User: The target is a secreted RxLR effector protein from Phytophthora ramorum: MAVKTTYWAQMQKSDDFVKKTLKLDGLTKGAVKASPKYKYYQKYLYKTQGVKMDNWAFNEVNLKTIWNKLGLGTMSATQREGSPALKIYARYARKYDGAVYHSGYKAYTPSTDAEMDVLLRVWAQADRSSDYVRKRLGVYSNVIVTRSDYEKLDKFKSYKGQNLYQGL

The starting design is an 83-residue minibinder: DEELEREMRALLENRARKAREQLRRRMGEGVSEEDLFNYAFEKLRFYLRQNEAFYREYGIDVTDEFVREIVSTTFRKVEAEEQ

Backbone model:
């Protein structure tokens, strides 16, 4: 059964198909949650979101597009922290950064401090080297470096040393 | 199941086709076939490795040879269509 949930997600089977297969269609909300099959439906939903993000990454969908799609720009920093929207964004940011890091996908540089903060936490969670972060920030020995760029590098080191990325 | 494997292979071939189109669009018609191939190969390999356990459960080992076969087959089909 667990193998089938991954198959359903990867082959993009519809929500209705999966519900019918699990015999969850036509039930009340309470009966659905009481079903021993409910856990498989939940696994399917999570995996389907992951497949959608894998498709976005393959098509190099810009992180800004997903930030805007999720309405994150209209939230305060306090509203964003721990929100379901931020967790979805961070999940995609981790997948996309992995594609950049491992396969040379086109790098994305955030245009706002809020988006950059998430990327710094993603790099910390991925245990990226300071050298990698320097390259991504454009902080080289032969380029004039702003105070803002040093602050970002310091913030990355802080997240990594304090393990503060876990809220994502 | 033969239909399942055919369906999975078709999806992967579509991804290889998209990767070729992406690089050609980015670089223009002057891009070499070798560069198109290497780009599609690397993108597809990474994509497959995200779900390596899934493919293994269905009897598919994500090897460089497997990825190369998918890309090769895709490129032959694309080239035939362009003629």
């Amino acid at each position: 059964m667990a193998v089938k949930t991954t198959y359903w997600a990867q082959m993009q089977k519809s929500d209705d198909f999966v519900k019918k297969t699990l015999k969850l269609d036509g039930l009340t909300k309470g009966a659905v949650k009481a079903s021993p099959k409910y856990k498989y439906y939940q696994k399917y939903l999570y995996k389907t979101q992951g497949v959608k993000m894998d498709n976005w990454a393959f098509n190099e969908v810009n992180l800004k597009t997903i930030w805007n799609k999720l309405g994150l720009g209209t939230m305060s920093a306090t509203q964003r922290e721990g929100s379901p929207a931020l967790k979805i964004y961070a999940r995609y940011a981790r997948k996309y950064d992995g594609a950049v890091y491992h396969s040379g996908y086109k790098a994305y540089t955030p245009s706002t401090d809020a988006e950059m903060d998430v990327l710094l936490r993603v790099w910390a969670q991925a245990d990226r080297s300071s050298d990698y972060v320097r390259k991504r920030l454009g902080v080289y020995s032969n380029v004039i470096v702003t105070r803002s760029d040093y602050e970002k590098l310091d913030k990355f080191k802080s997240y990594k040393g304090q393990n503060l990325y876990q809220g994502l | 199941d033969e239909e399942l494997e055919r369906e999975m292979r078709a999806l992967l071939e579509n991804r290889a086709r998209k990767a070729r189109e992406q690089l050609r669009r980015r670089m223009g018609e002057g891009v070499s076939e070798e560069d198109l191939f290497n780009y599609a190969f690397e993108k597809l390999r990474f994509y497959l490795r995200q779900n390596e356990a899934f493919y293994r459960e269905y009897g598919i080992d994500v090897t460089d040879e497997f990825v190369r076969e998918i890309v090769s087959t895709t490129f032959r089909k694309v080239e035939a269509e362009e003629q």

How does it sit?

Model: All the structures and binding effects here come from computation, not measurement. Two binder helices lie against a mostly helical site. At one end, binder Leu4, Met8, Leu11, Phe54 and Tyr58 cover the area around target Tyr7 and Met11. Further along, binder Arg15, Ala19, Lys43 and Tyr47 surround target Phe58. Binder Arg26 pairs with target Glu60, and binder Phe46 rests beside target Ala99 and His102.

User: What does A19S+K43I do? Both original residues pack against target Phe58, and Lys43 also hydrogen-bonds to its backbone and touches target Tyr105.

Model: It is predicted to impair binding greatly, leaving no reliable placement. Isoleucine cannot supply lysine's side-chain hydrogen bond, and serine adds polarity beside a ring, so either could be responsible. The start remains the running best.

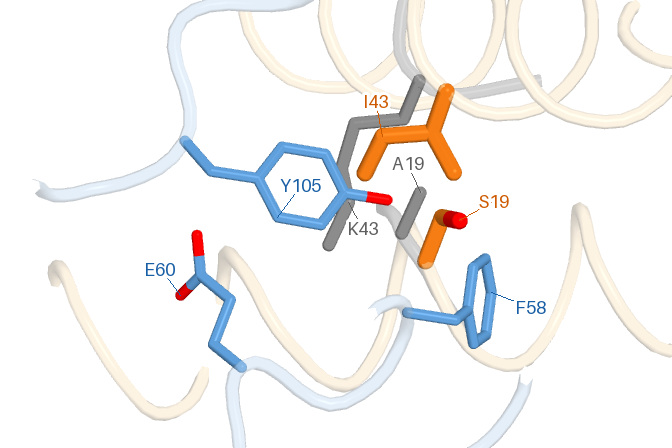
K43I and A19S near target Phe58, Glu60 and Tyr105, with old side chains gray, new ones orange and target residues blue. In every panel, a dashed line is a polar contact in that particular model; only those that persist from model to model count as bonds in the text.

User: And L11F+E57R? Leu11 lies against target Met11, while Glu57 grazes target Val3.

Model: This design is less likely to bind, by the model. Phe11 also reaches target Gln12, and Arg57 brushes target Val3 and Thr6, but binder Gln22 loses its bond to the target Phe58 backbone. The added bulk may shift the helices.

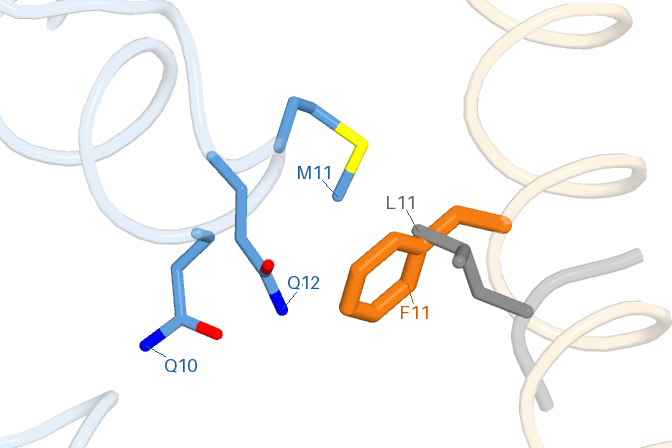
L11F beside target Gln10, Met11 and Gln12.

User: In Y55T+Y58M, Tyr55 only skims target Gln10, and Tyr58 covers target Val3 and Tyr7. What happens?

Model: The pair is predicted to diminish binding sharply. Thr55 makes no lasting contact, Met58 keeps only Tyr7, and binder Tyr47 slips off target Asp54 and Phe58. One or both rings may help seat the helix.

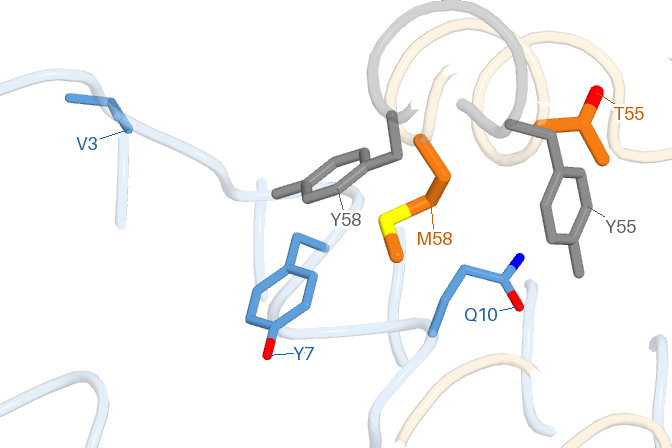
Y58M and Y55T near target Val3, Tyr7 and Gln10.

User: What about F54Y? Phe54 sits on target Thr6, Tyr7 and Gln10.

Model: Predicted binding is essentially unchanged, so Phe54 stays. Tyrosine keeps the same partners, suggesting that the ring does the work and the hydroxyl is merely tolerated.

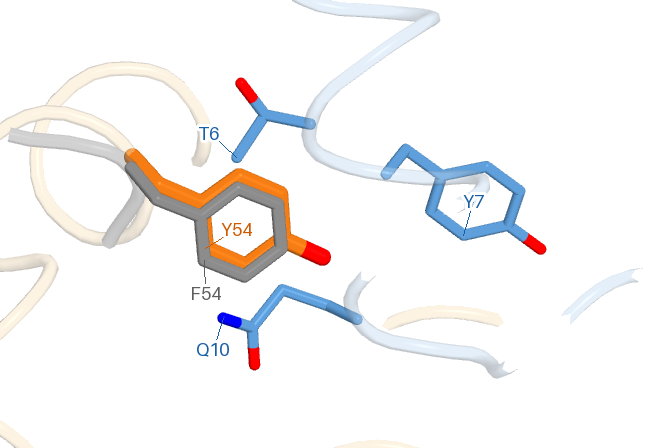
F54Y against target Thr6, Tyr7 and Gln10.

User: How does R26N+Q50E fare? Arg26 forms a salt bridge with target Glu60, and Gln50 lightly touches target Asp54.

Model: It is predicted to impair binding. Asn26 has no stable partner, Glu50 just brushes target Lys95, and binder Gln22 loses its backbone bond to the target. Losing the charge pair is a plausible cause, though Glu50 may contribute.

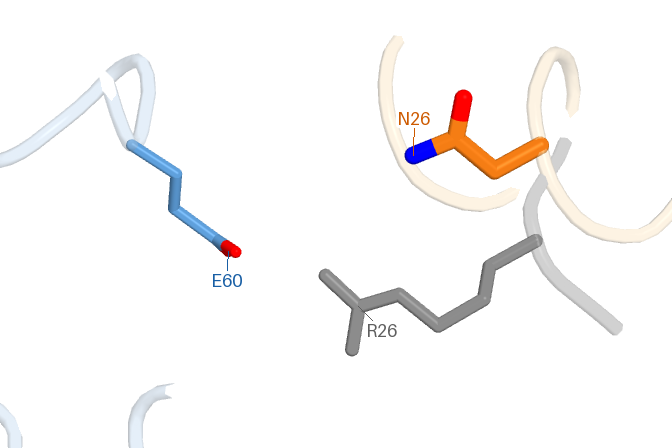
R26N near target Glu60.

User: R26A+Y47K replaces that same arginine, plus the tyrosine lying on target Asp54 and Phe58. What follows?

Model: The design is far less likely to bind, by the model, and finds no dependable position. Removing a salt bridge and an aromatic surface together probably costs too much.

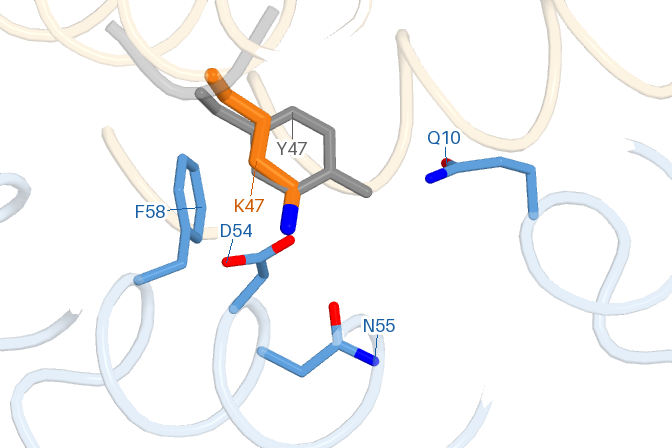
Y47K near target Gln10, Asp54, Asn55 and Phe58.

User: And Q22S+Y47N? Gln22 hydrogen-bonds to the target Phe58 backbone, and Tyr47 packs on that residue and target Asp54.

Model: These replacements are predicted to diminish binding. Ser22 only grazes target Glu60, Asn47 retains Phe58 but not Asp54, and binder Arg15 loses its bond to target Asn55. The shorter side chains seem to lack reach.

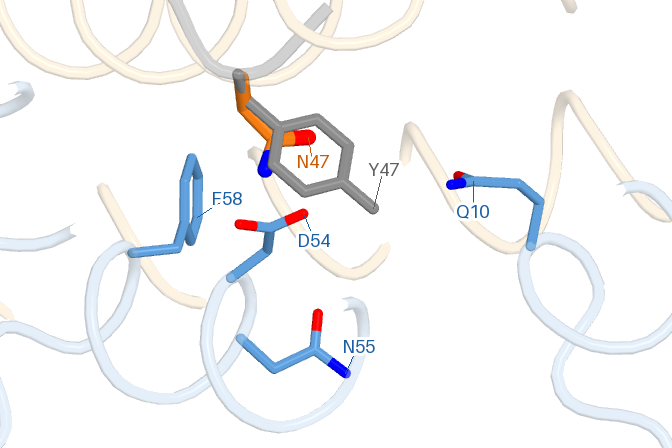
Y47N near target Gln10, Asp54, Asn55 and Phe58.

User: What of A19I+F46T? Ala19 touches target Phe58, while Phe46 spans target Gly98, Ala99, His102 and Ser103.

Model: The pair is predicted to impair binding severely, with no trustworthy arrangement. Isoleucine may crowd Phe58, and threonine may be too small to cover the other patch, but their effects cannot be separated.

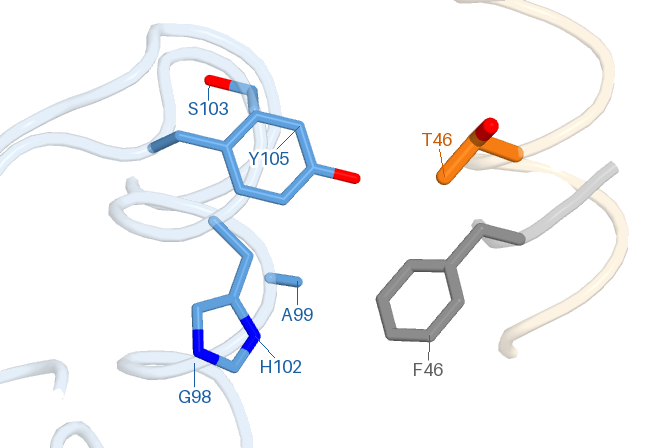
F46T near target Gly98, Ala99, His102, Ser103 and Tyr105.

User: What does R26K alone do at the salt bridge with target Glu60?

Model: It is predicted to diminish binding. Lysine keeps the bridge, so the contacts do not explain the drop. Arginine's broader charged group may fit better in this design.

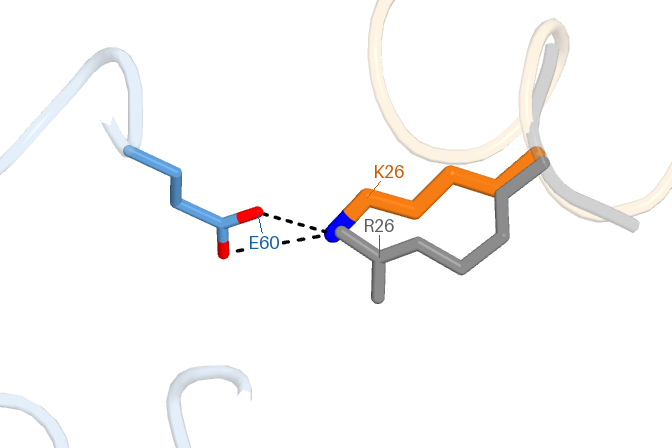
R26K beside target Glu60.

User: How about E7Q+F46L? Glu7 rests on target Met11, and Phe46 on the patch around target Ala99.

Model: By the model, this design is less likely to bind. Gln7 keeps Met11 and hydrogen-bonds to target Tyr7, but Leu46 holds only target Ala99 and His102, and binder Lys43 leaves target Tyr105. Reduced coverage may be the cause.

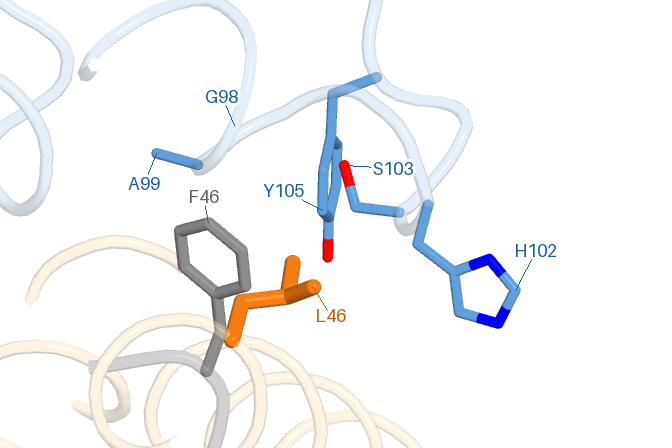
F46L, from E7Q+F46L, near target Gly98, Ala99, His102, Ser103 and Tyr105.

User: And F46L by itself, on that same patch?

Model: It too is predicted to impair binding. Leucine scarcely reaches target Ala99, and binder Lys43 again loses target Tyr105. Being hydrophobic appears insufficient here, where a broad, flat ring covers more surface.

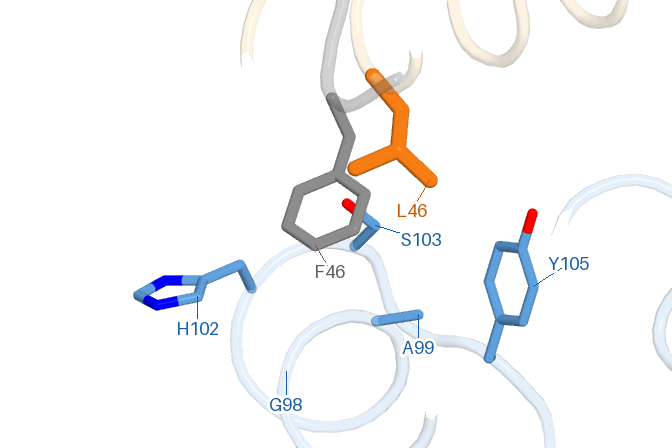
F46L alone, near target Gly98, Ala99, His102, Ser103 and Tyr105.

User: What does K18Q+N51K do? Lys18 brushes target Phe58 and Asn59, and Asn51 hydrogen-bonds to target Gln10.

Model: It is predicted to boost binding and becomes the running best. Gln18 still touches only lightly. Lys51 keeps the Gln10 bond, packs along that residue and adds a salt bridge to target Asp54, while binder Phe54 gains target Met11. Lysine's length and charge offer a likely explanation, though neither replacement is tested alone.

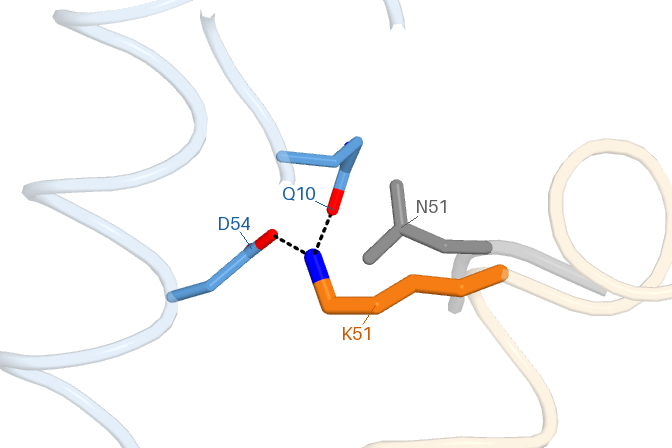
N51K with target Gln10 and Asp54.

User: On that new background, what about Y47F? Tyr47 packs against target Phe58.

Model: The design is about as likely to bind, by the model, so tyrosine stays. Phe47 contacts target Asp54 and Phe58, suggesting that the ring matters more than the hydroxyl.

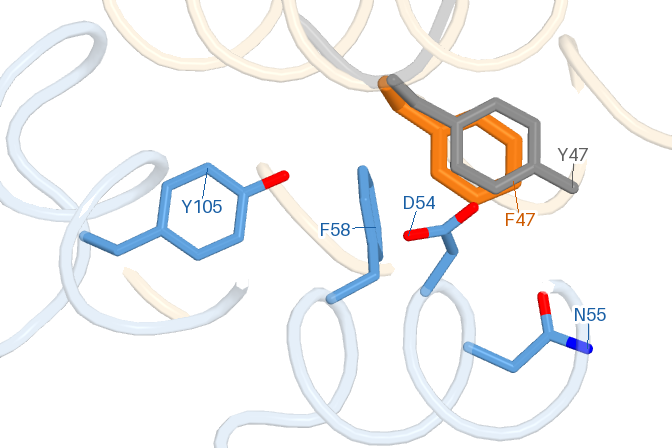
Y47F near target Asp54, Asn55, Phe58 and Tyr105.

User: And A19E+Y47D, where both original residues touch target Phe58?

Model: It is predicted to diminish binding drastically, and no convincing complex emerges. Acidic groups probably suit neither the nonpolar ring nor the nearby target Asp54 and Glu60.

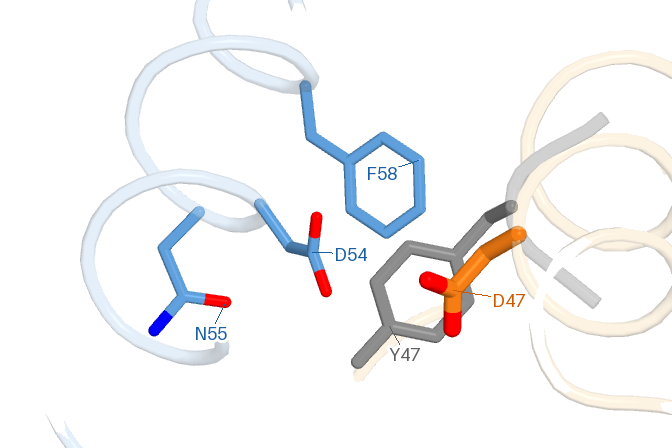
Y47D near target Asp54, Asn55 and Phe58.

User: What happens with R15L? Arg15 now hydrogen-bonds to target Gln12 and Asn55 and lies against target Phe58.

Model: It is predicted to improve binding, and the running best now includes it. Leucine gives up the hydrogen bonds but keeps the Phe58 packing. A compact nonpolar side chain may suit that ring better than a flexible charged one, which is costly to remove from water.

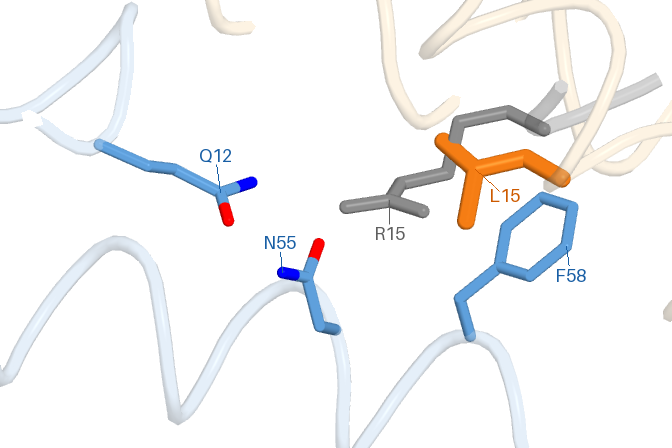
R15L near target Gln12, Asn55 and Phe58.

User: How does L11V compare? Leu11 contacts target Met11 and Gln12.

Model: Predicted binding holds steady, and leucine is retained. Valine keeps only Met11, and binder Tyr47 loses a bond to target Asn55, while binder Met8 gains target Tyr7. Those shifts may offset each other.

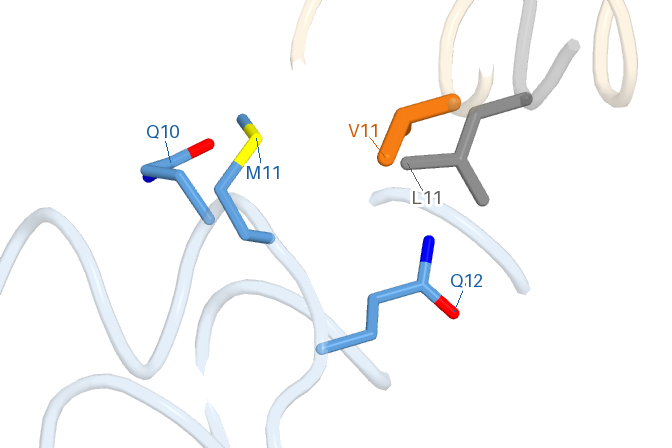
L11V beside target Gln10, Met11 and Gln12.

User: And L4Q+R26K? Leu4 packs on target Tyr7, and Arg26 pairs with target Glu60.

Model: There is little predicted difference, so neither is adopted. Both new residues keep those partners, though binder Phe46 loses target His102 and binder Tyr47 its bond to target Asn55. The earlier cost of R26K may depend on the background, or Gln4 may compensate.

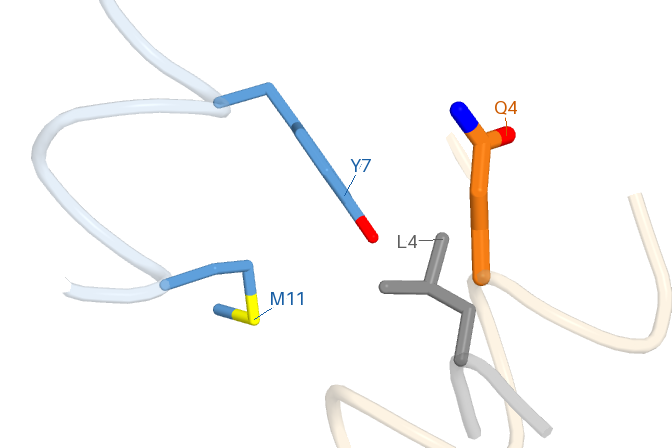
L4Q near target Tyr7 and Met11.

User: Which design is best overall, and what does this target want?

Model: The best carries R15L+K18Q+N51K and is far more likely to bind than the start, by the model. Its sequence is: DEELEREMRALLENLARQAREQLRRRMGEGVSEEDLFNYAFEKLRFYLRQKEAFYREYGIDVTDEFVREIVSTTFRKVEAEEQ

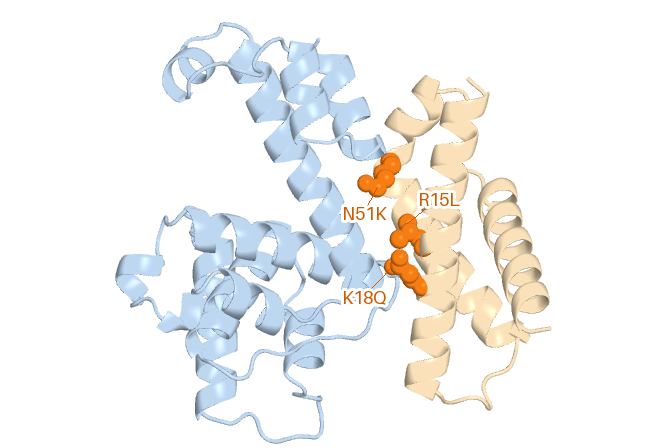
The whole final complex, with the target pale blue, the binder pale orange and side chains that differ from the start as orange spheres.

The predictions favor nonpolar packing around target Phe58: leucine at binder position 15, an aromatic ring at 47 and probably a small alanine at 19. Binder Gln22 and Lys43 hold the Phe58 backbone, and in the final complex binder Gln18 and Gln22 hydrogen-bond to target Asn59.

They also favor long, positive side chains facing the target's acids, with Lys51 at target Asp54 and Arg26 at target Glu60. Binder Phe46 suits the patch around target Ala99 and His102, while rings at binder positions 54 and 58 cover target Tyr7. Binder positions 4 and 11 appear to allow some variation.

The predictions argue against shrinking Phe46. From paired replacements, they also caution against acidic residues near target Phe58, enlarging binder Ala19, or giving up binder Lys43, the positive charge at 26 or the rings at 47, 55 and 58.